# Editing a helical minibinder against a DUF992 protein

The surface this binder covers is a patch of β-strands and neighbouring loops on a DUF992 domain-containing protein from Betaproteobacteria. It mixes aromatic and other nonpolar side chains with hydroxyl groups, an arginine and an acidic loop. Every structure and outcome described here is computed, and none is measured.

Target sequence: MTSTLGLSVNALLISVEDDEGGAAVIEIGGIEVTVMDCLGYGTSKQPYPKVGAVFEARFTCLFDDGTPTDWLTVFGGNPQQQQRLEPTGIWSYRAYGKLVSGSNPDDGLLADCGGPLIPLPIDVNGGENIGSFVAFNIMRLSVWRA

Starting binder, 84 residues: SFEERVRDRLKRLRKALKKLEKLYKRANPENRKEIEEAIEKVKELLPMAATIGSSDKAVQIFLDDEIAFLEHTAKKVDKRIKKQ

Folding the sequences together gives this model.
């Protein structure tokens, strides 16, 4: 269902939107992404970042409404080898990514979606899968302080 | 400590439940379904939060995400009901 990120990325906090159920807009590598705001929670002791500040971000995902996603669907979904997040709702996306190593070679892989490093909806390990292109749906992308 | 985090999760869930139940009583029919779904989710998460162990790290992350979502939902619905 949800996984944790062993690797953080620097993000700029653009805005926080109380009226939209806790949405925040962040920027990574010049790309704006809308996410659910979890910046005041989790294991980090760092204070809530100011709007306009750069902070270290990690992500969690809710991938589907309980429908299983299988290996063939994920690895077969990105023949054009894209790296981006395509919006499908307020914090929902079709993710297109290239697999990279997490913080530990024995941990799961992450999808580099053009800057954001996104956990996968299935367990994928092993160096042989690094560099493969994948696609998957994200129902809710959440941001946390690393 | 892990024990402090468990107490915090339970406190947040119970607070969200109390708020959602009060909001349900004041809600117009069009707002009630979202509140009912949130209440049902809190009731599902309470026993999970009470029984998970410190080694269940993926479940803890899921719980923390869901609790944050429920708190955001309660705030959103509260604002919406004040405008109805």
């Amino acid at each position: 269902m949800t996984s944790t990120l062993g690797l953080s990325v620097n993000a700029l906090l653009i805005s926080v939107e109380d009226d939209e159920g806790g949405a925040a807009v962040i920027e990574i590598g010049g790309i704006e992404v809308t996410v659910m705001d979890c910046l005041g929670y989790g294991t980090s002791k760092q204070p809530y970042p100011k709007v306009g500040a750069v902070f270290e971000a990690r992500f969690t995902c809710l991938f589907d409404d309980g429908t299983p996603t299988d290996w063939l669907t994920v690895f077969g979904g990105n023949p054009q080898q894209q790296q981006r997040l395509e919006p499908t709702g307020i914090w929902s996306y079709r993710a297109y990514g290239k697999l990279v190593s997490g913080s530990n070679p024995d941990d799961g892989l992450l999808a580099d979606c053009g800057g954001p490093l996104i956990p996968l909806p299935i367990d994928v390990n092993g160096g042989e899968n690094i560099g493969s292109f994948v696609a998957f749906n994200i129902m809710r992308l959440s941001v946390w302080r690393a | 400590s892990f024990e402090e985090r468990v107490r915090d999760r339970l406190k947040r869930l119970r607070k969200a439940l109390k708020k959602l139940e009060k909001l349900y009583k004041r809600a117009n029919p069009e707002n009630r379904k979202e509140i009912e779904e949130a209440i049902e989710k809190v009731k599902e998460l309470l026993p999970m939060a009470a029984t998970i162990g410190s080694s269940d790290k993926a479940v803890q992350i899921f719980l923390d995400d869901e609790i944050a979502f429920l708190e955001h939902t309660a705030k959103k619905v509260d604002k919406r009901i004040k405008k109805q």

The starting binder lays its third helix across the patch, while Arg12 of its first helix rests on the target's Tyr41. Each mutant is built from the best design so far and compared with it.

## D65Y+K79N

The binder's Asp65 hydrogen-bonds to the target's Thr60 and Ser142 and forms a salt bridge with its Arg140. Lys79 pairs with the target's Asp18 and Asp19. Once D65Y+K79N is made, predicted binding is about as strong as before. However, the binder sits differently and neither new residue holds a contact, so the tie says little about their fit at the original site.

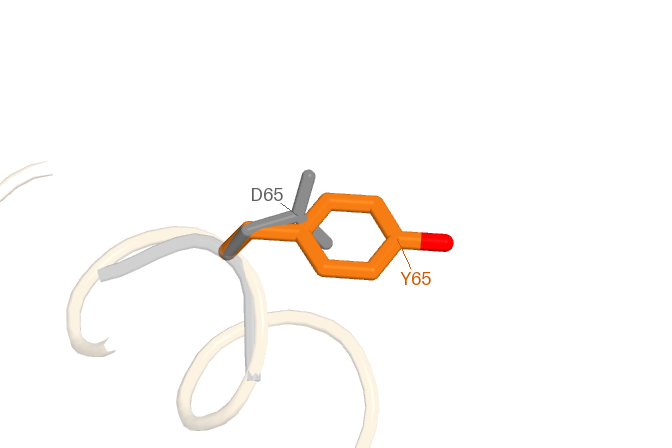
D65Y with the old binder laid onto the new pose, old side chain gray and new orange; target residues, blue in other close-ups, are too distant to draw. Here and below, any dashes link polar atoms that lie close in one sampled model; the text counts only contacts that most of the models share.

## I61T+F62W

The binder's Ile61 packs against the target's Thr60, while Phe62 has no lasting partner. I61T+F62W renders the binder neither more nor less potent in the prediction. Thr61 touches the target's Thr60 and Ser3, Trp62 reaches its first three residues, and the binder's Ala58 gains contacts there too. The exposed chain end may be too flexible to reward them.

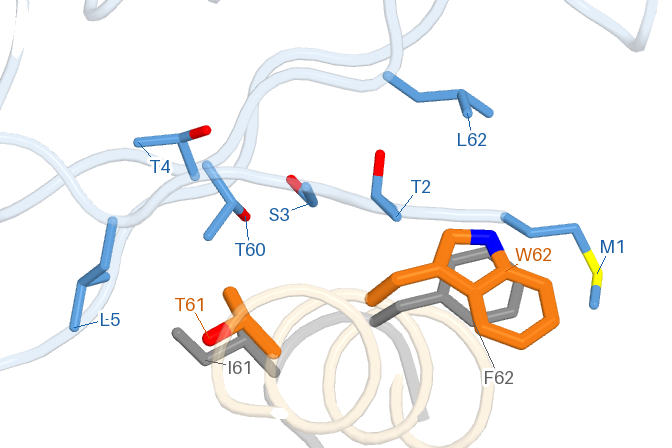
I61T+F62W beside the target's Met1 to Leu5, Thr60 and Leu62.

## R5E+K75Y

Arg5, in the binder's first helix, grazes the target's Thr43, and Lys75 forms a salt bridge with its Asp18. In silico, this mutant's affinity falls far below that of the starting design. No reliable pose emerges. Both edits remove positive charge, which may matter against an acidic target.

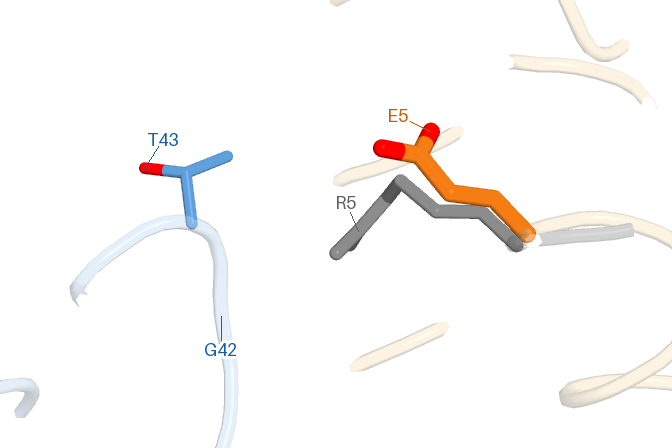
R5E, laid onto the earlier pose, near the target's Gly42 and Thr43.

## I61L+H72S

The binder's Ile61 touches the target's Thr60. His72 lies against the target's Gly21, Gly22 and Met36 and hydrogen-bonds to the backbone of Asp37. With I61L+H72S, the modelled interaction is severely undermined, and the binder's placement becomes uncertain. Serine is probably too short to cover the glycines as a ring does, though Leu61 may share the blame.

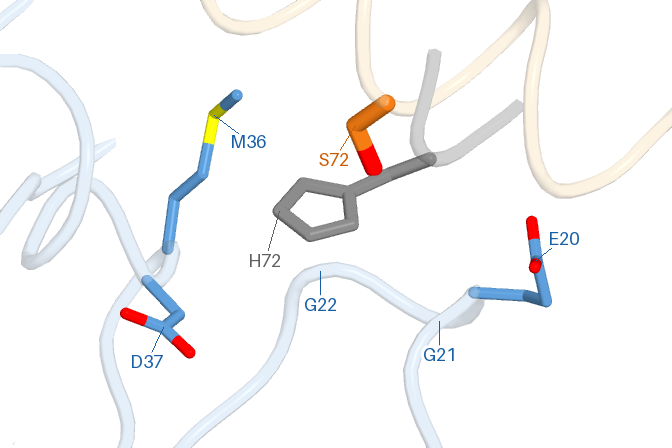
H72S near the target's Glu20, Gly21, Gly22, Met36 and Asp37.

## E66D+H72Q

The binder's Glu66 forms a salt bridge with the target's Arg140, and His72 covers the target's glycine pair. E66D+H72Q leaves predicted potency roughly unchanged. Neither new residue keeps a contact, and the binder adopts another pose, so this tie does not show that the replacements do the same jobs.

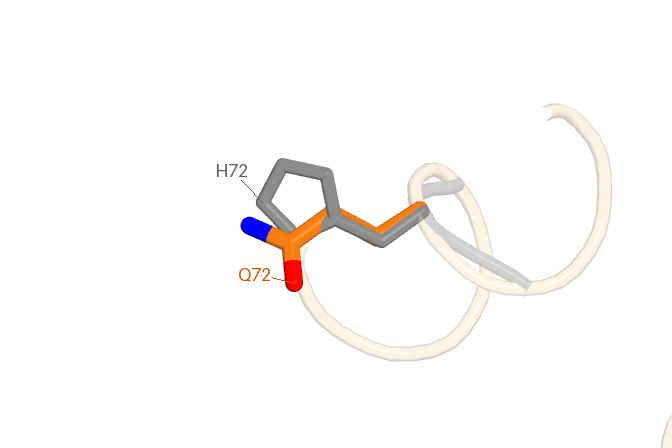
H72Q with the old binder laid onto the new pose and no target residue within drawing range.

## E66Q+F69Y

The binder's Glu66 pairs with the target's Arg140, while Phe69 nestles against its Met36, Trp91 and Arg140. The computed affinity of E66Q+F69Y declines. The pose changes, leaving both positions without steady partners. Glutamine has glutamate's shape but no charge, so the lost salt bridge is a plausible cause.

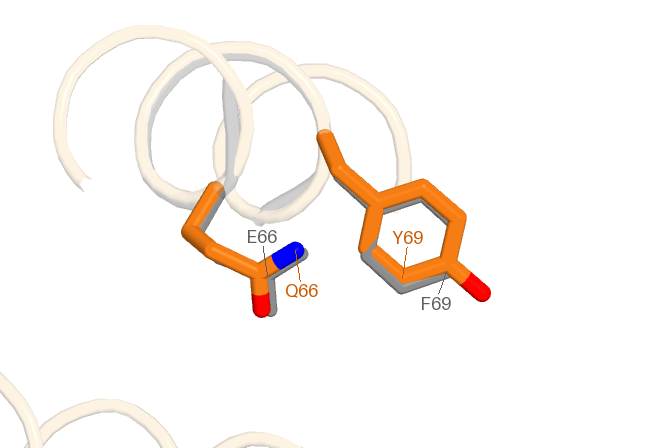
E66Q+F69Y with the old binder laid onto the new pose and no target residue nearby.

## I61T+F69Y

Here the binder's Phe69 changes along with Ile61, which rests on the target's Thr60. Once I61T+F69Y is made, the predicted interaction is preserved. Both new residues keep their predecessors' partners, and the binder's Arg5 settles against the target's Thr43. Tyrosine can evidently fit at position 69, which points toward E66Q in the previous mutant.

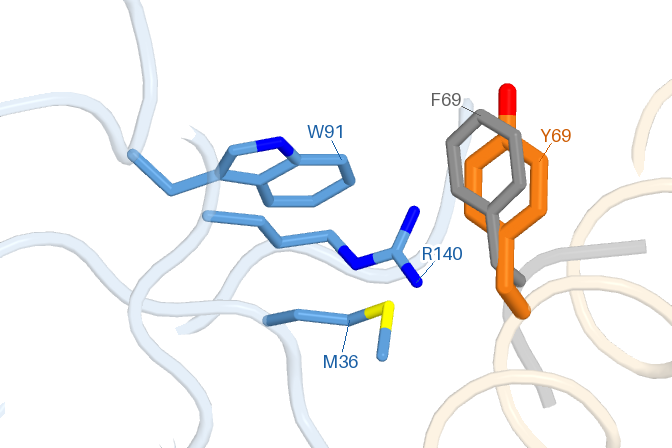
F69Y against the target's Met36, Trp91 and Arg140.

## D65E+E71Q

The binder's Asp65 bonds with the target's Thr60, Ser142 and Arg140, and Glu71 hydrogen-bonds to its Tyr41. D65E+E71Q renders the binder less potent in the prediction. Yet all those bonds survive, and Glu65 also touches the target's Met36 and Trp144. The contacts do not explain the decline.

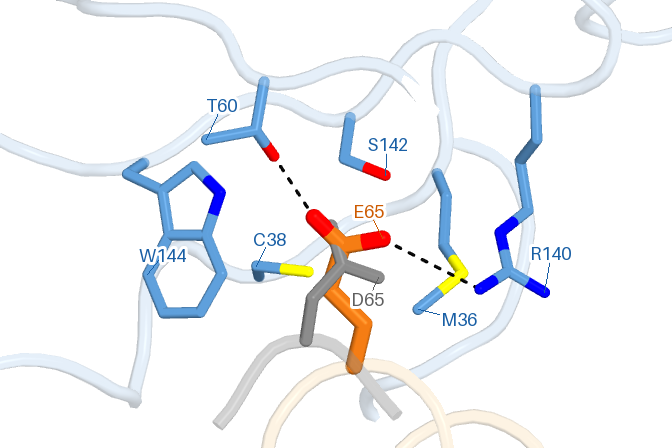
D65E among the target's Met36, Cys38, Thr60, Arg140, Ser142 and Trp144.

## R5T+H72Q

The binder's Arg5 brushes the target's Thr43, and His72 bonds to the backbone of its Asp37. In silico, affinity drops sharply with R5T+H72Q, and no dependable pose is found. H72Q has now twice accompanied loss of the original pose, although the earlier tie prevents blaming it alone for this drop.

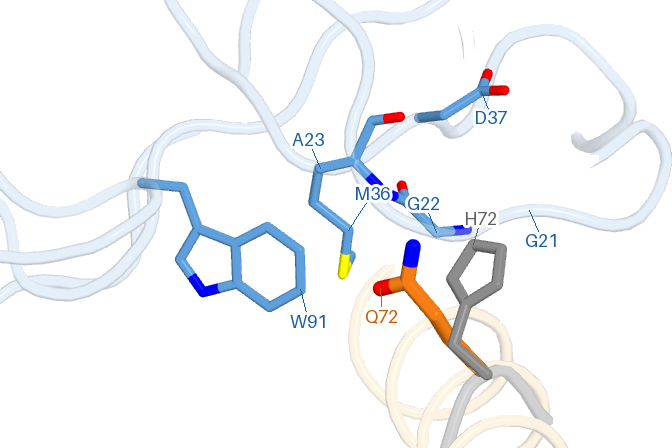
H72Q near the target's Gly21 to Ala23, Met36, Asp37 and Trp91.

## E66D+A68E

The binder's Glu66 pairs with the target's Arg140, and Ala68 packs against its Tyr41. After E66D+A68E, the modelled interaction is weaker. The binder takes a different pose in which neither acid holds a contact. Aspartate may be too short for the original salt bridge, and glutamate may dislike the nonpolar setting of position 68.

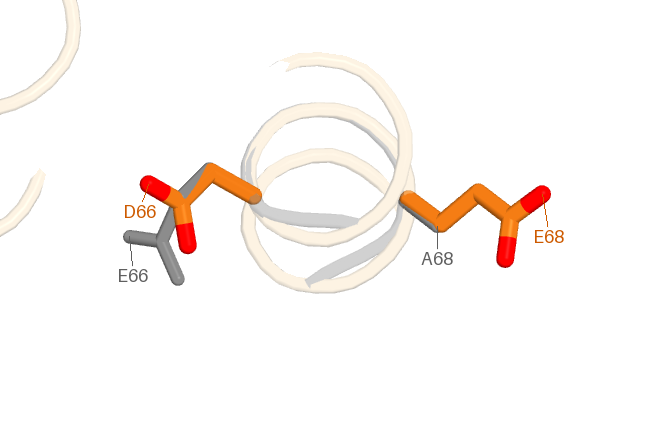
E66D+A68E with the old binder laid onto the new pose and no target residue close enough to show.

## D64A+K76F

The binder's Asp64 leans on the target's Trp144, and Lys76 on its Gly21. D64A+K76F is predicted to make the binder less potent. Ala64 still touches Trp144, but Phe76 finds no partner. The pose shifts, separating the binder's Ile61 and His72 from the target's Thr60 and Met36, respectively. Phenylalanine may suit the acidic loop less well than lysine.

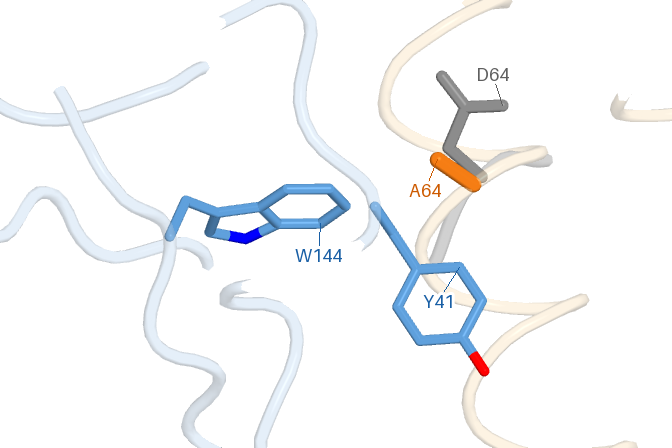
D64A beside the target's Tyr41 and Trp144.

## E66K+F69Y

The binder's Glu66 and Phe69 both meet the target's Arg140. The computed affinity of E66K+F69Y falls steeply, with no trustworthy pose. Since Tyr69 has been tolerated before, the likelier cause is Lys66, which would put a positive charge beside that arginine.

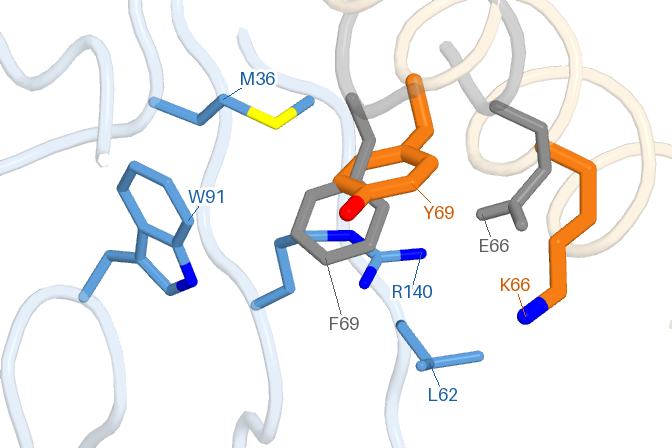
E66K+F69Y near the target's Met36, Leu62, Trp91 and Arg140.

## I61T+F62Y

The binder's Ile61 contacts the target's Thr60, and Phe62 makes no steady contact. Once I61T+F62Y is made, the predicted interaction is strengthened, and this mutant becomes the best design so far. Thr61 stays on Thr60, while Tyr62 just reaches the target's Leu62. I61T+F62W only tied, so tyrosine appears preferable to tryptophan here, though so light a contact hardly explains the gain.

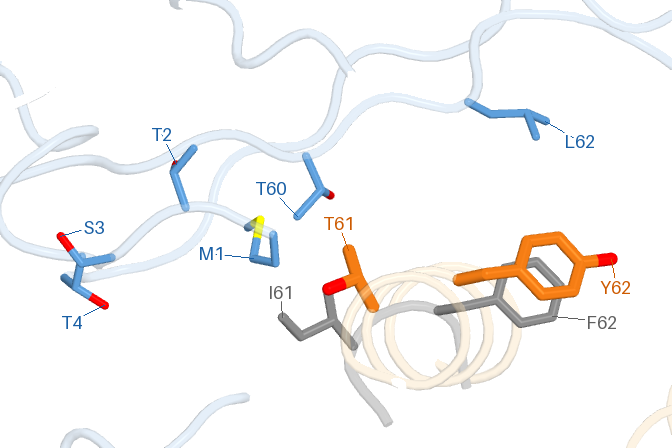
I61T+F62Y beside the target's Met1 to Thr4, Thr60 and Leu62.

## E66L+A68D

In the design now carrying I61T+F62Y, Glu66 pairs with the target's Arg140 and Ala68 touches its Tyr41. E66L+A68D renders the binder far less potent in the prediction, and its position is unresolved. Leucine cannot form the salt bridge, and aspartate would bring charge into a nonpolar spot; either could be responsible.

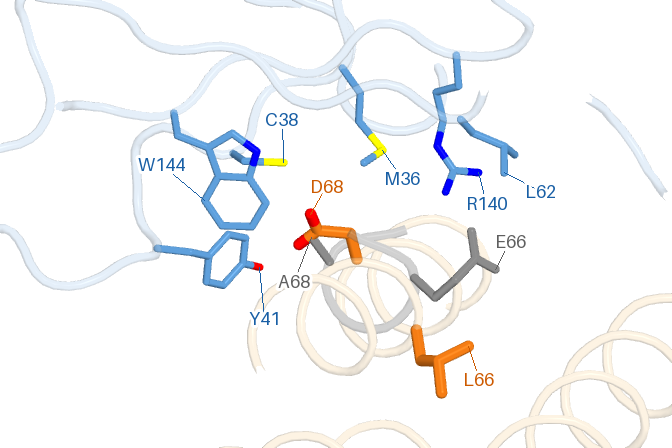
E66L+A68D, laid onto the earlier pose, near the target's Met36, Cys38, Tyr41, Leu62, Arg140 and Trp144.

## E66Q+F69Y with Thr61 and Tyr62

This pair returns on the newer background, again replacing two binder residues that meet the target's Arg140. In silico, affinity falls far below that of the best design so far. No convincing pose remains, suggesting that Thr61 and Tyr62 cannot compensate for the missing charge.

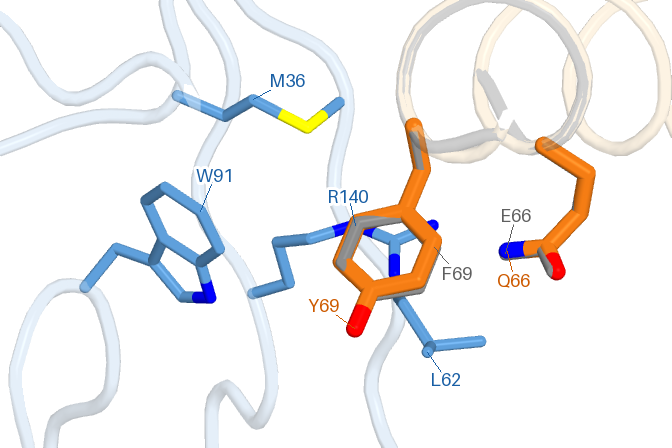
E66Q+F69Y, laid onto the earlier pose, near the target's Met36, Leu62, Trp91 and Arg140.

## K76N+K79H

The binder's Lys76 lies along the target's Glu20 and Gly21, and Lys79 forms a salt bridge with its Asp19. With K76N+K79H, the modelled interaction is greatly weakened. Asn76 touches Glu20 and hydrogen-bonds to the Gly21 backbone, while His79 rests on Asp19 and Glu20 without a salt bridge. These largely neutral contacts seem a poor substitute for positive charge.

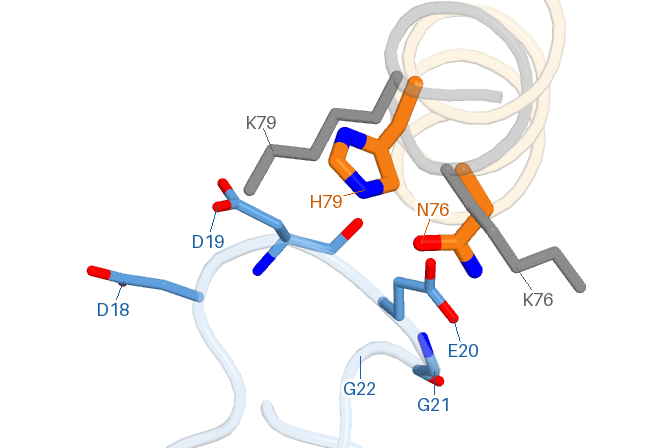
K76N+K79H along the target's Asp18 to Gly22.

## K57V+A68V

The binder's Lys57 has no steady partner, and Ala68 touches only the target's Tyr41. K57V+A68V is predicted to make the binder more potent, and it becomes the best design so far. Val57 remains out of contact, but Val68 packs against the target's Met36, Cys38, Tyr41 and Trp144. Fuller occupation of this hydrophobic pocket is the likely reason, although neither edit is tested alone.

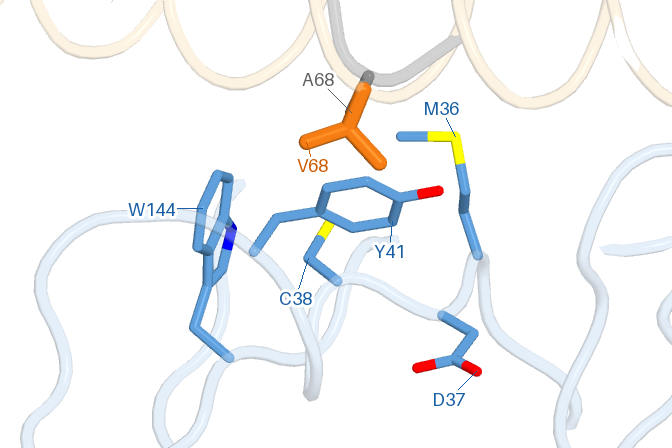
A68V among the target's Met36, Asp37, Cys38, Tyr41 and Trp144.

## R9W+E66Q

In the design that now includes both valines, Arg9 of the first helix has no lasting target contact, and Glu66 pairs with the target's Arg140. Computed affinity plunges with R9W+E66Q. The pose changes, and neither new residue engages the target. All three E66Q mutants fare worse, again implicating the lost charge, though Trp9 may contribute.

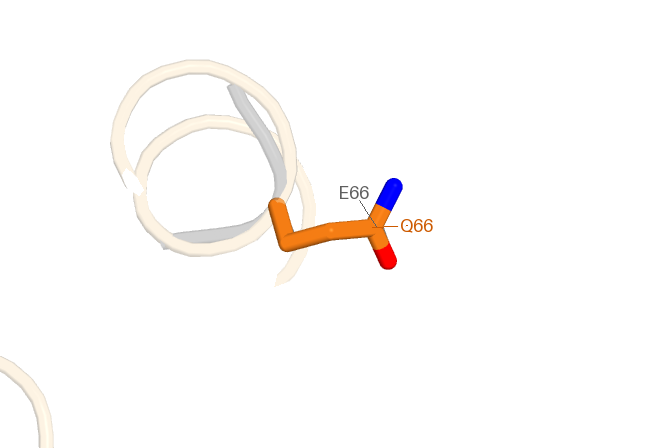
E66Q with the old binder laid onto the new pose and no target residue near enough to draw.

## A58Q+K83R

Neither Ala58 nor Lys83 of the binder steadily touches the target. Once A58Q+K83R is made, predicted binding stays about level, and the edits are not kept. Gln58 skims the target's Pro121, and Arg83 forms a salt bridge with its Glu20. Such exposed contacts at the rim may add little.

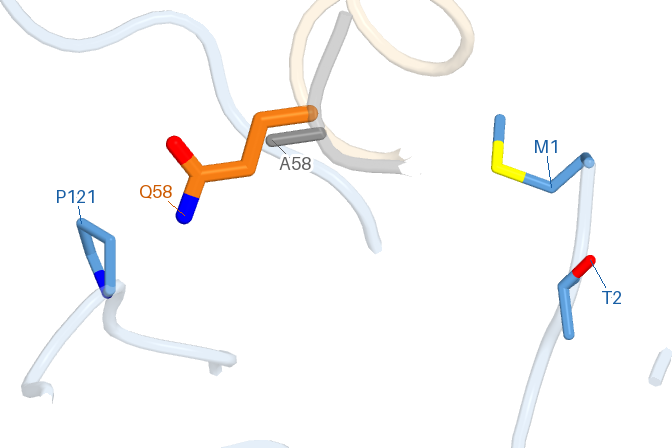
A58Q near the target's Met1, Thr2 and Pro121.

## The resulting design

The best design overall carries K57V+I61T+F62Y+A68V. It is predicted to bind far better than the starting design, with a confidently modelled interface.

Final binder: SFEERVRDRLKRLRKALKKLEKLYKRANPENRKEIEEAIEKVKELLPMAATIGSSDVAVQTYLDDEIVFLEHTAKKVDKRIKKQ

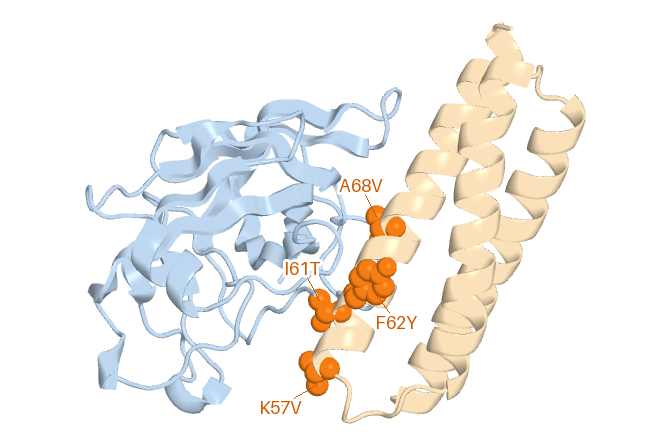
The final complex, with the target pale blue, the binder pale orange and the changed side chains as orange spheres.

## What the target wants from a binder

The predictions favor a single main helix with a nonpolar centre and matched charges on either side. At the centre, they favor valine at binder position 68, against the target's Met36, Cys38, Tyr41 and Trp144, and an aromatic ring at 69, against its Met36, Trp91 and Arg140. The binder's His72 covers the target's glycine pair and bonds to the backbone of its Asp37; no mutant replacing it retains the original pose with confidence.

On one side, the binder's Asp65 and Glu66 pair with the target's Arg140, and Thr61 with Tyr62 is the favored combination near the target's Thr60 and Leu62. On the other, the binder's Lys76, Lys79 and Arg80 offer positive charge to the loop bearing the target's Asp19 and Glu20.

Because the edits come in pairs, these single-position preferences are inferences. The predictions discourage removing or reversing the charge at 66, placing an acid at 68, and stripping lysines from the face that meets the acidic loop. They also warn against judging an edit by its new contacts alone.